# Mutations in a minibinder against an ArsR family regulator

The target was a bacterial ArsR family transcriptional regulator.

Target sequence: MFAAMGTESRLRIMQRLLASHPQGLVVGEIQAALGLSGSNLSHHLDKLRIEGLVRVEREGTFLRYRANAAALQQLLAFLYAECCSRSTAVNPRAILKLNK

Starting minibinder: NNLERDAKMGIKMQEFMAKFLLDDAVKKGEISEDEGKEKLEEFKKFLKENADAVGKGFKRVKKMVKKNEGMTDFQKMLFQQISEKLQ

Computed backbone of the complex, before any changes:
């Protein structure tokens, strides 16, 4: 029963930001795409930002949101572990040899 | 067939995330553009050489999502999002 409105809204926001990568979207573009009120959208963007899933950059009077690499690091590590490295903890940066 | 489809999707999904992460590392100056390309091609080769394992792992993750087990809500959300995007 079922999806919380908040969870669904954050899901839709992440969809749009992932689809627009690397450019991201300004707040007005997100609001127009999802039909959310300004306060509702601001609440969800703050939750996503605090969790490290998006980042924000000021462009004059507008704020642009982009999906953060951290969101994908966790999922890649999980998928890689399920296929390819079941005996050890998986560091996402080590998978791609980004150390050093 | 189902295993072949799961392998293709699992490879596409991991390649997508790897490219995103490598591009981000290049933008941050952690590696050069050439290093990013080399690391991505190395990872793609690894996935292709292990396609059966990737397919089996992807099938297990799909079952975890369907059964609501072994993944956080966020992991399930992202998995479904990226799967839908790459369909």
């Amino acid at each position: 029963m079922f999806a919380a409105m908040g969870t669904e809204s954050r899901l839709r926001i992440m969809q749009r930001l992932l689809a627009s990568h690397p450019q991201g979207l300004v707040v007005g573009e997100i609001q127009a795409a999802l039909g959310l009120s300004g306060s509702n959208l601001s609440h969800h963007l703050d939750k996503l930002r605090i969790e490290g899933l998006v980042r924000v950059e000021r462009e004059g009077t507008f704020l642009r949101y982009r999906a953060n690499a951290a969101a994908l690091q966790q999922l890649l590590a999980f998928l890689y572990a399920e296929c390819c490295s079941r005996s050890t903890a998986v560091n996402p940066r080590a998978i791609l040899k980004l150390n050093k | 067939n189902n295993l072949e489809r799961d392998a293709k999707m699992g490879i596409k999904m991991q390649e997508f995330m790897a490219k995103f992460l490598l591009d981000d590392a290049v933008k941050k100056g952690e590696i050069s553009e050439d290093e990013g390309k080399e690391k991505l091609e190395e990872f793609k080769k690894f996935l292709k050489e292990n396609a059966d394992a990737v397919g089996k792992g992807f099938k297990r993750v799909k079952k975890m999502v369907k059964k609501n087990e072994g993944m956080t809500d966020f992991q399930k959300m992202l998995f479904q999002q990226i799967s839908e995007k790459l369909q």

Every structure and binding outcome described here was predicted by computation, and none was measured in an experiment.

## K39E

Binder K39, in helix 2, hydrogen-bonded to the backbone of target K97 and rested against target L98. Reversing its charge was predicted to be neutral, and the starting design remained the incumbent. The glutamate formed a salt bridge with target K97, but binder E30 lost its own with target R93, and several contacts with target L98 disappeared. The gains and losses may have cancelled.

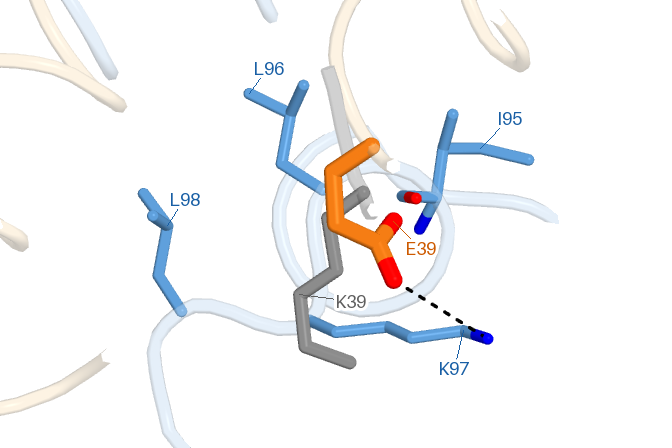
K39E beside target I95, L96, K97 and L98, with the old side chain in gray, the new one in orange and target residues in blue. Throughout, dashed lines are the polar contacts of just the one model drawn; only those that persist from model to model count as bonds in the text.

## K39F

The same lysine, lying against target K97 and L98, was changed to phenylalanine. Computed binding hardly moved, so K39 stayed. The ring found no lasting partner on the target, which suggested that the lysine's contacts were dispensable.

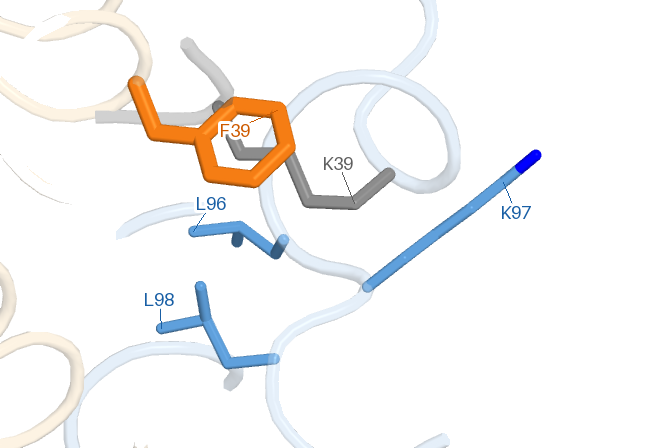
K39F with target L96, K97 and L98.

## M17A

In helix 1, binder M17 reached into a cluster of target leucines: L72, L75, L76 and L79. Trimming it to alanine left the variant level with the incumbent in silico, and the mutation was not kept. Alanine only grazed target L72 and L76, while binder M13 and L78 picked up target L75. Those residues may have compensated, or methionine may have contributed less than its reach implied.

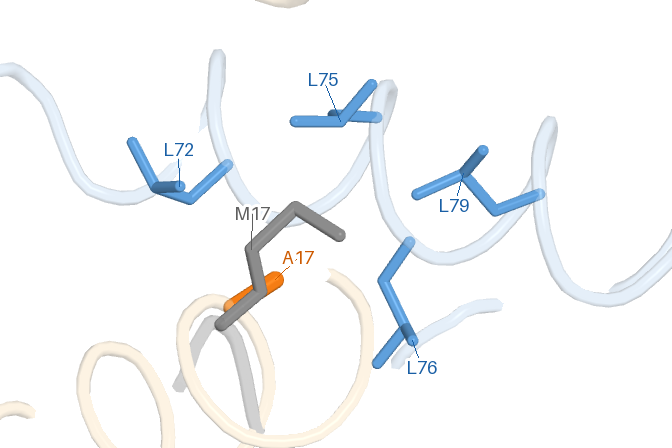
M17A among target L72, L75, L76 and L79.

## V54R

Arginine replaced binder V54, a helix 2 residue that sat against target C83. This variant came out far behind in the prediction and was dropped. It could not be placed reliably on the target, so its contacts were unknown. A long, charged side chain probably could not be accommodated where a compact, nonpolar one had been.

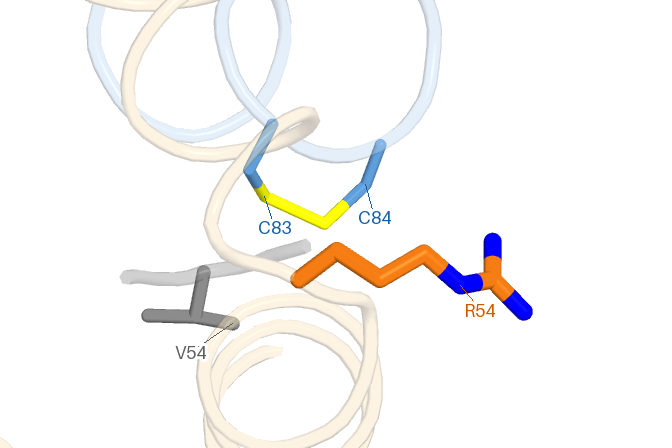
V54R superimposed on the incumbent's pose, near target C83 and C84.

## R60P

Binder R60, also in helix 2, held target E82 through a salt bridge and a backbone hydrogen bond, while lying near the like charge of target R86. With proline there, the design was much less likely to bind, by the model, and R60 was retained. No dependable binding geometry emerged. Proline both removes the charge and tends to break helices, so the damage could not be assigned to the lost salt bridge alone.

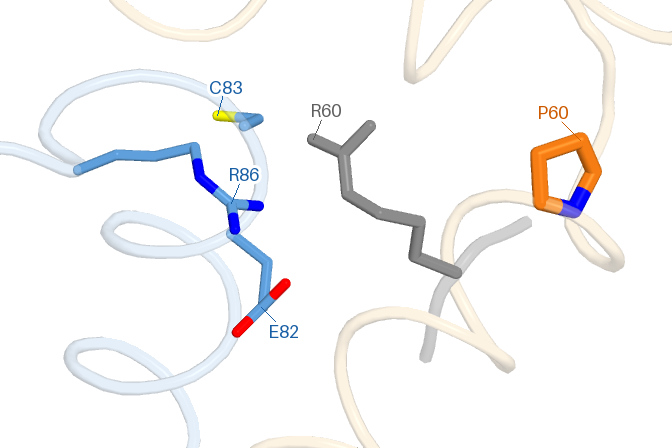
R60P superimposed on the incumbent's pose, with target E82, C83 and R86.

## M17I

Binder M17, the helix 1 methionine touching target L72, L75, L76 and L79, was changed to isoleucine. Computed binding went up, and this variant became the incumbent. Isoleucine gave up target L79 but stayed against the other leucines. Further along the helix, binder F20 gained target L18 and binder K27 gained target P22, although some packing by binder E42 and F79 was lost. Since alanine had been neutral, size alone was a poor explanation. More likely, the stiffer, branched side chain fitted the cluster well and let helix 1 settle against the target.

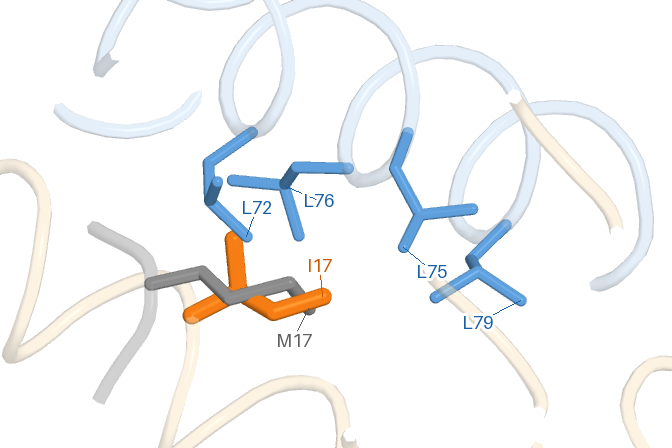
M17I among target L72, L75, L76 and L79.

## Q14W

A helical turn away, binder Q14 lay against target L76 and L79. Its mutation to tryptophan was predicted to be deleterious and was discarded. The indole kept both contacts and extended to target Y80 and C83, but binder F43 came away from target L76 and Y80, and binder I31 from target L98. The ring seemed to win its extra surface by displacing packing that was already useful.

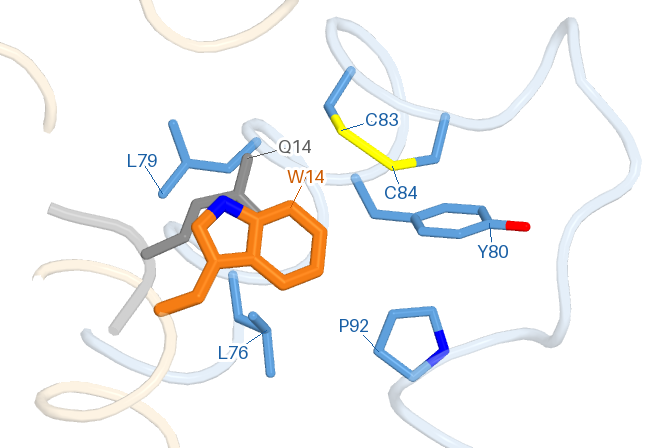
Q14W with target L76, L79, Y80, C83, C84 and P92.

## G70Y

Binder G70, in the loop between helices 2 and 3, only brushed target F78. Putting tyrosine there made little difference to the prediction, and the incumbent stood. The tyrosine's contact with target F78 was just as marginal, so the added ring apparently had little to lean on.

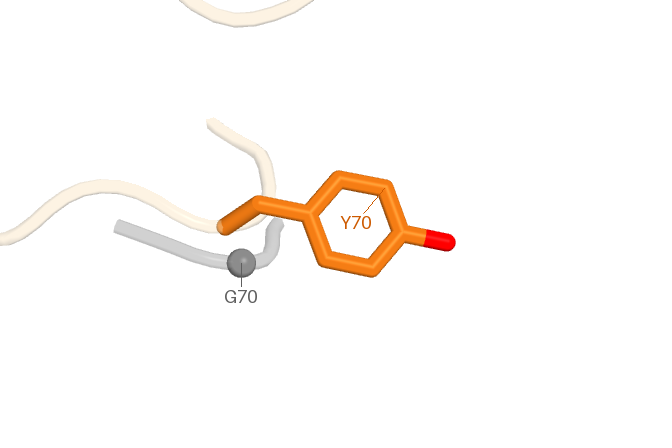
G70Y, with no target residue near enough to be drawn.

## A53W

Tryptophan replaced binder A53, which made glancing contact with target C83 from helix 2. The variant performed about like the incumbent in silico and was set aside. Even this large side chain scarcely reached target C83, suggesting that the position, unlike neighboring binder V54, pointed mostly away from the interface.

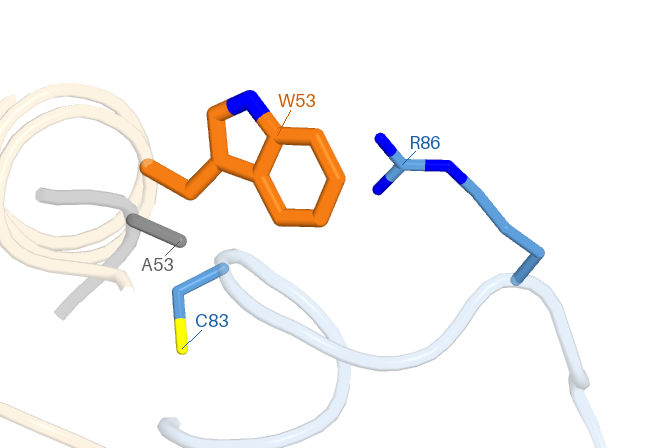
A53W near target C83 and R86.

## E42Q

Binder E42, in helix 2, formed a salt bridge with target K97, and glutamine preserved its shape while removing the charge. The mutation was predicted to be neutral and was not carried forward. Glutamine made no persistent target contact, while binder K27 gained one with target R66. The salt bridge was probably worth little, as is common for ion pairs exposed to water.

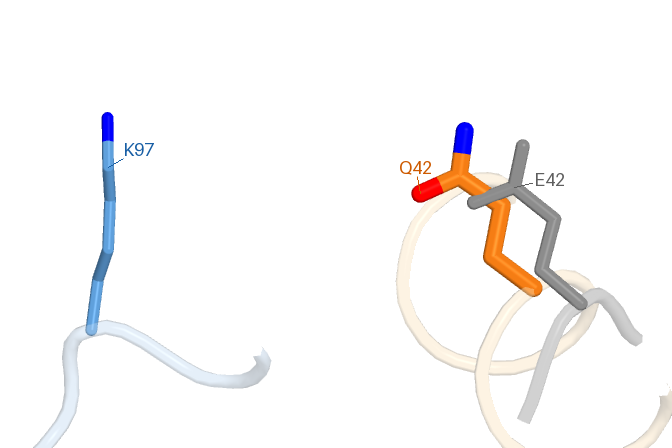
E42Q beside target K97.

## D24L

On helix 1, binder D24 touched target A69. A leucine in its place underperformed in silico, so the aspartate stayed. Leucine still met target A69, but the packing around it shifted: binder F20 lost target L18, binder A25 lost target L98, and binder L21 traded target L96 for L98. A greasier side chain thus appeared to unsettle the helix without gaining a new partner of its own.

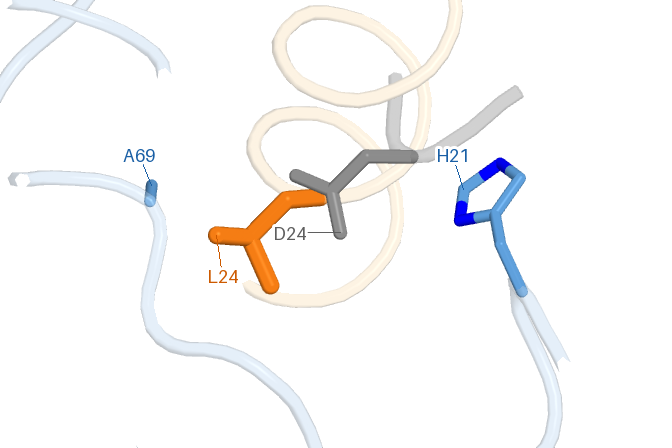
D24L with target H21 and A69.

## L21Y

Binder L21, in helix 1, was nested among target A69, L72, Q73, L76 and L96. When it became tyrosine, computed binding went down sharply, and the variant was rejected. Tyrosine kept target A69 and Q73 and reached target L98, but left target L72, L76 and L96. Binder K27 also lost target P22. The pocket probably could not take a long, rigid ring with a polar tip.

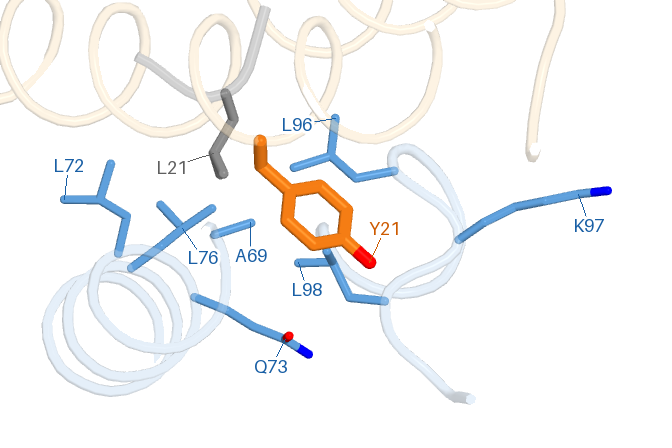
L21Y with target A69, L72, Q73, L76, L96, K97 and L98.

## M71W

Binder M71, in the loop before helix 3, leaned on target F78. The tryptophan variant came out neither ahead nor behind in the prediction, leaving the incumbent unchanged. The indole touched target L75 as well as F78, while binder F79 lost target L79, plausibly an even exchange.

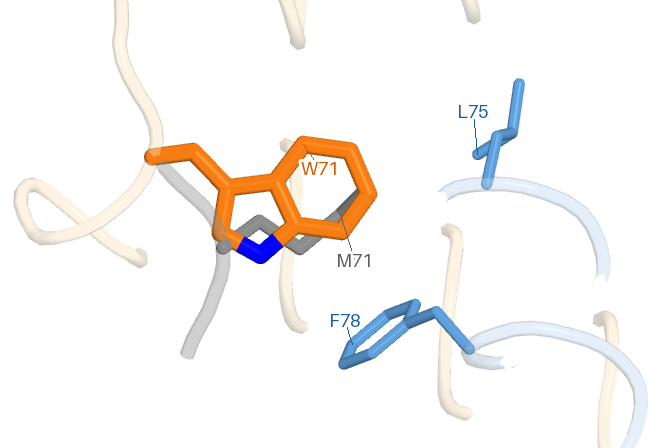
M71W beside target L75 and F78.

## L21F

Phenylalanine, which lacks tyrosine's hydroxyl, replaced binder L21 in the pocket lined by target A69, L72, Q73, L76 and L96. By the model, this variant was less likely to bind, though the drop was smaller than with tyrosine, and leucine was kept. The ring stayed among the target leucines but lost target A69, and binder K27 again parted from target P22. Together, the two variants suggested one penalty for aromatic bulk and another for the hydroxyl.

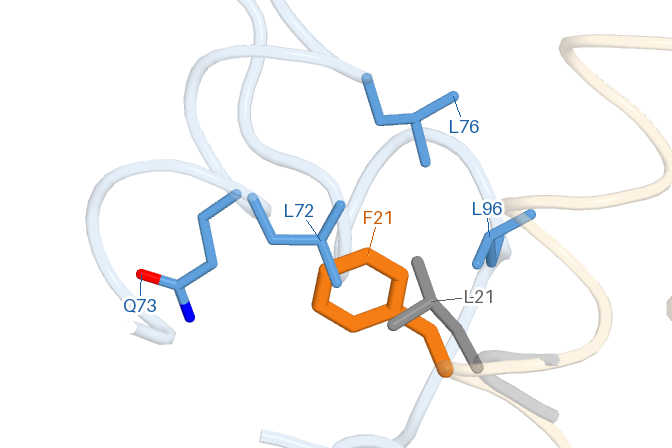
L21F with target L72, Q73, L76 and L96, the incumbent binder superimposed on the variant's pose.

## K27A

Binder K27, late in helix 1, touched target P22 and lay close to the positively charged target R66. The alanine variant outperformed the incumbent in silico and replaced it, adding K27A to M17I. Alanine still touched target P22, and no other contacts changed. Relief of the repulsion from target R66 was the simplest explanation.

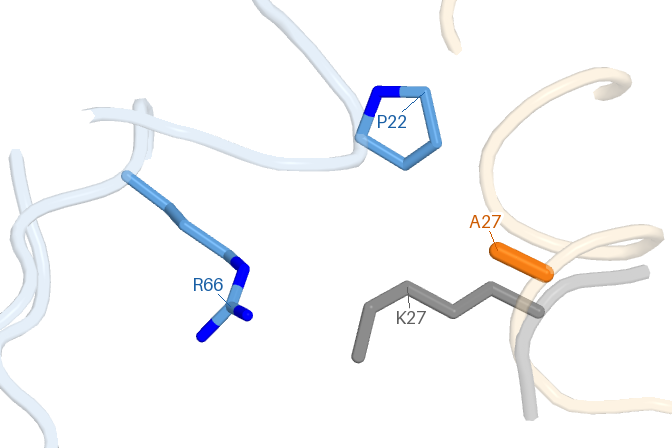
K27A with target P22 and R66.

## Q81A

In the incumbent, binder Q81 of helix 3 lay against target L11. Shortening it to alanine was predicted to be beneficial, and the mutation was kept. The contact with target L11 gave way to a hydrogen bond from the alanine's backbone to target Q15. The smaller side chain may have allowed helix 3 to approach more closely.

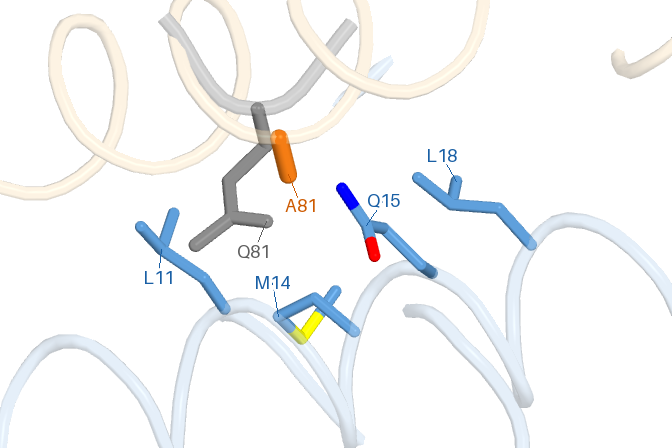
Q81A with target L11, M14, Q15 and L18.

## M17I, K27A and Q81A together

The best design carried these three mutations and came out far ahead of the starting design in the prediction, with a confidently modelled interface.

Final sequence: NNLERDAKMGIKMQEFIAKFLLDDAVAKGEISEDEGKEKLEEFKKFLKENADAVGKGFKRVKKMVKKNEGMTDFQKMLFQAISEKLQ

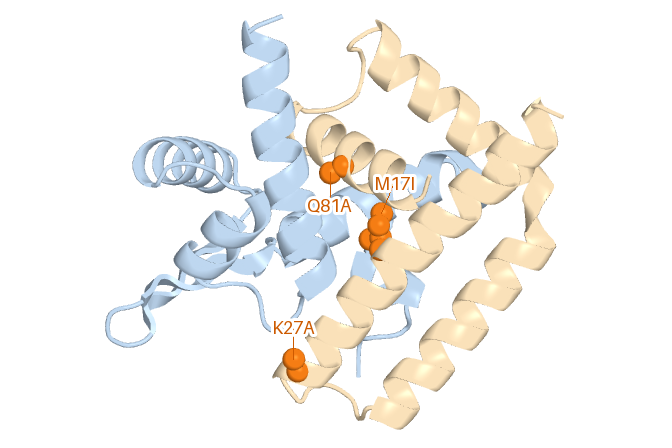
The whole final complex, with the target in pale blue, the binder in pale orange and the side chains changed by M17I, K27A and Q81A as orange spheres.

## What this target wanted from a binder

The predictions favored closely fitting aliphatic side chains against the target's leucine-rich surface around L72, L75, L76 and L96, with isoleucine at binder position 17 and leucine at 21. Binder F20, F43, F46, V61 and L78 extended the nonpolar interface in the model, although none was mutated. On helix 2, the predictions supported keeping compact binder V54 against target C83 and helix-compatible binder R60 opposite target E82, each on the evidence of one drastic substitution.

Toward the edges, they favored alanine at binder position 27, near target R66, and at binder position 81, near target Q15. Aspartate was preferred to leucine at binder position 24, and in the final model it hydrogen-bonded to target H21. Binder positions 39, 42, 53, 70 and 71 were indifferent to the substitutions tried.

The features to avoid in the binder, by the model, were aromatic rings at 21, tryptophan at 14, arginine at 54, proline at 60 and a positive charge at 27. No mutation that enlarged a side chain improved computed binding, and the predicted gains came from reshaping one side chain and trimming two.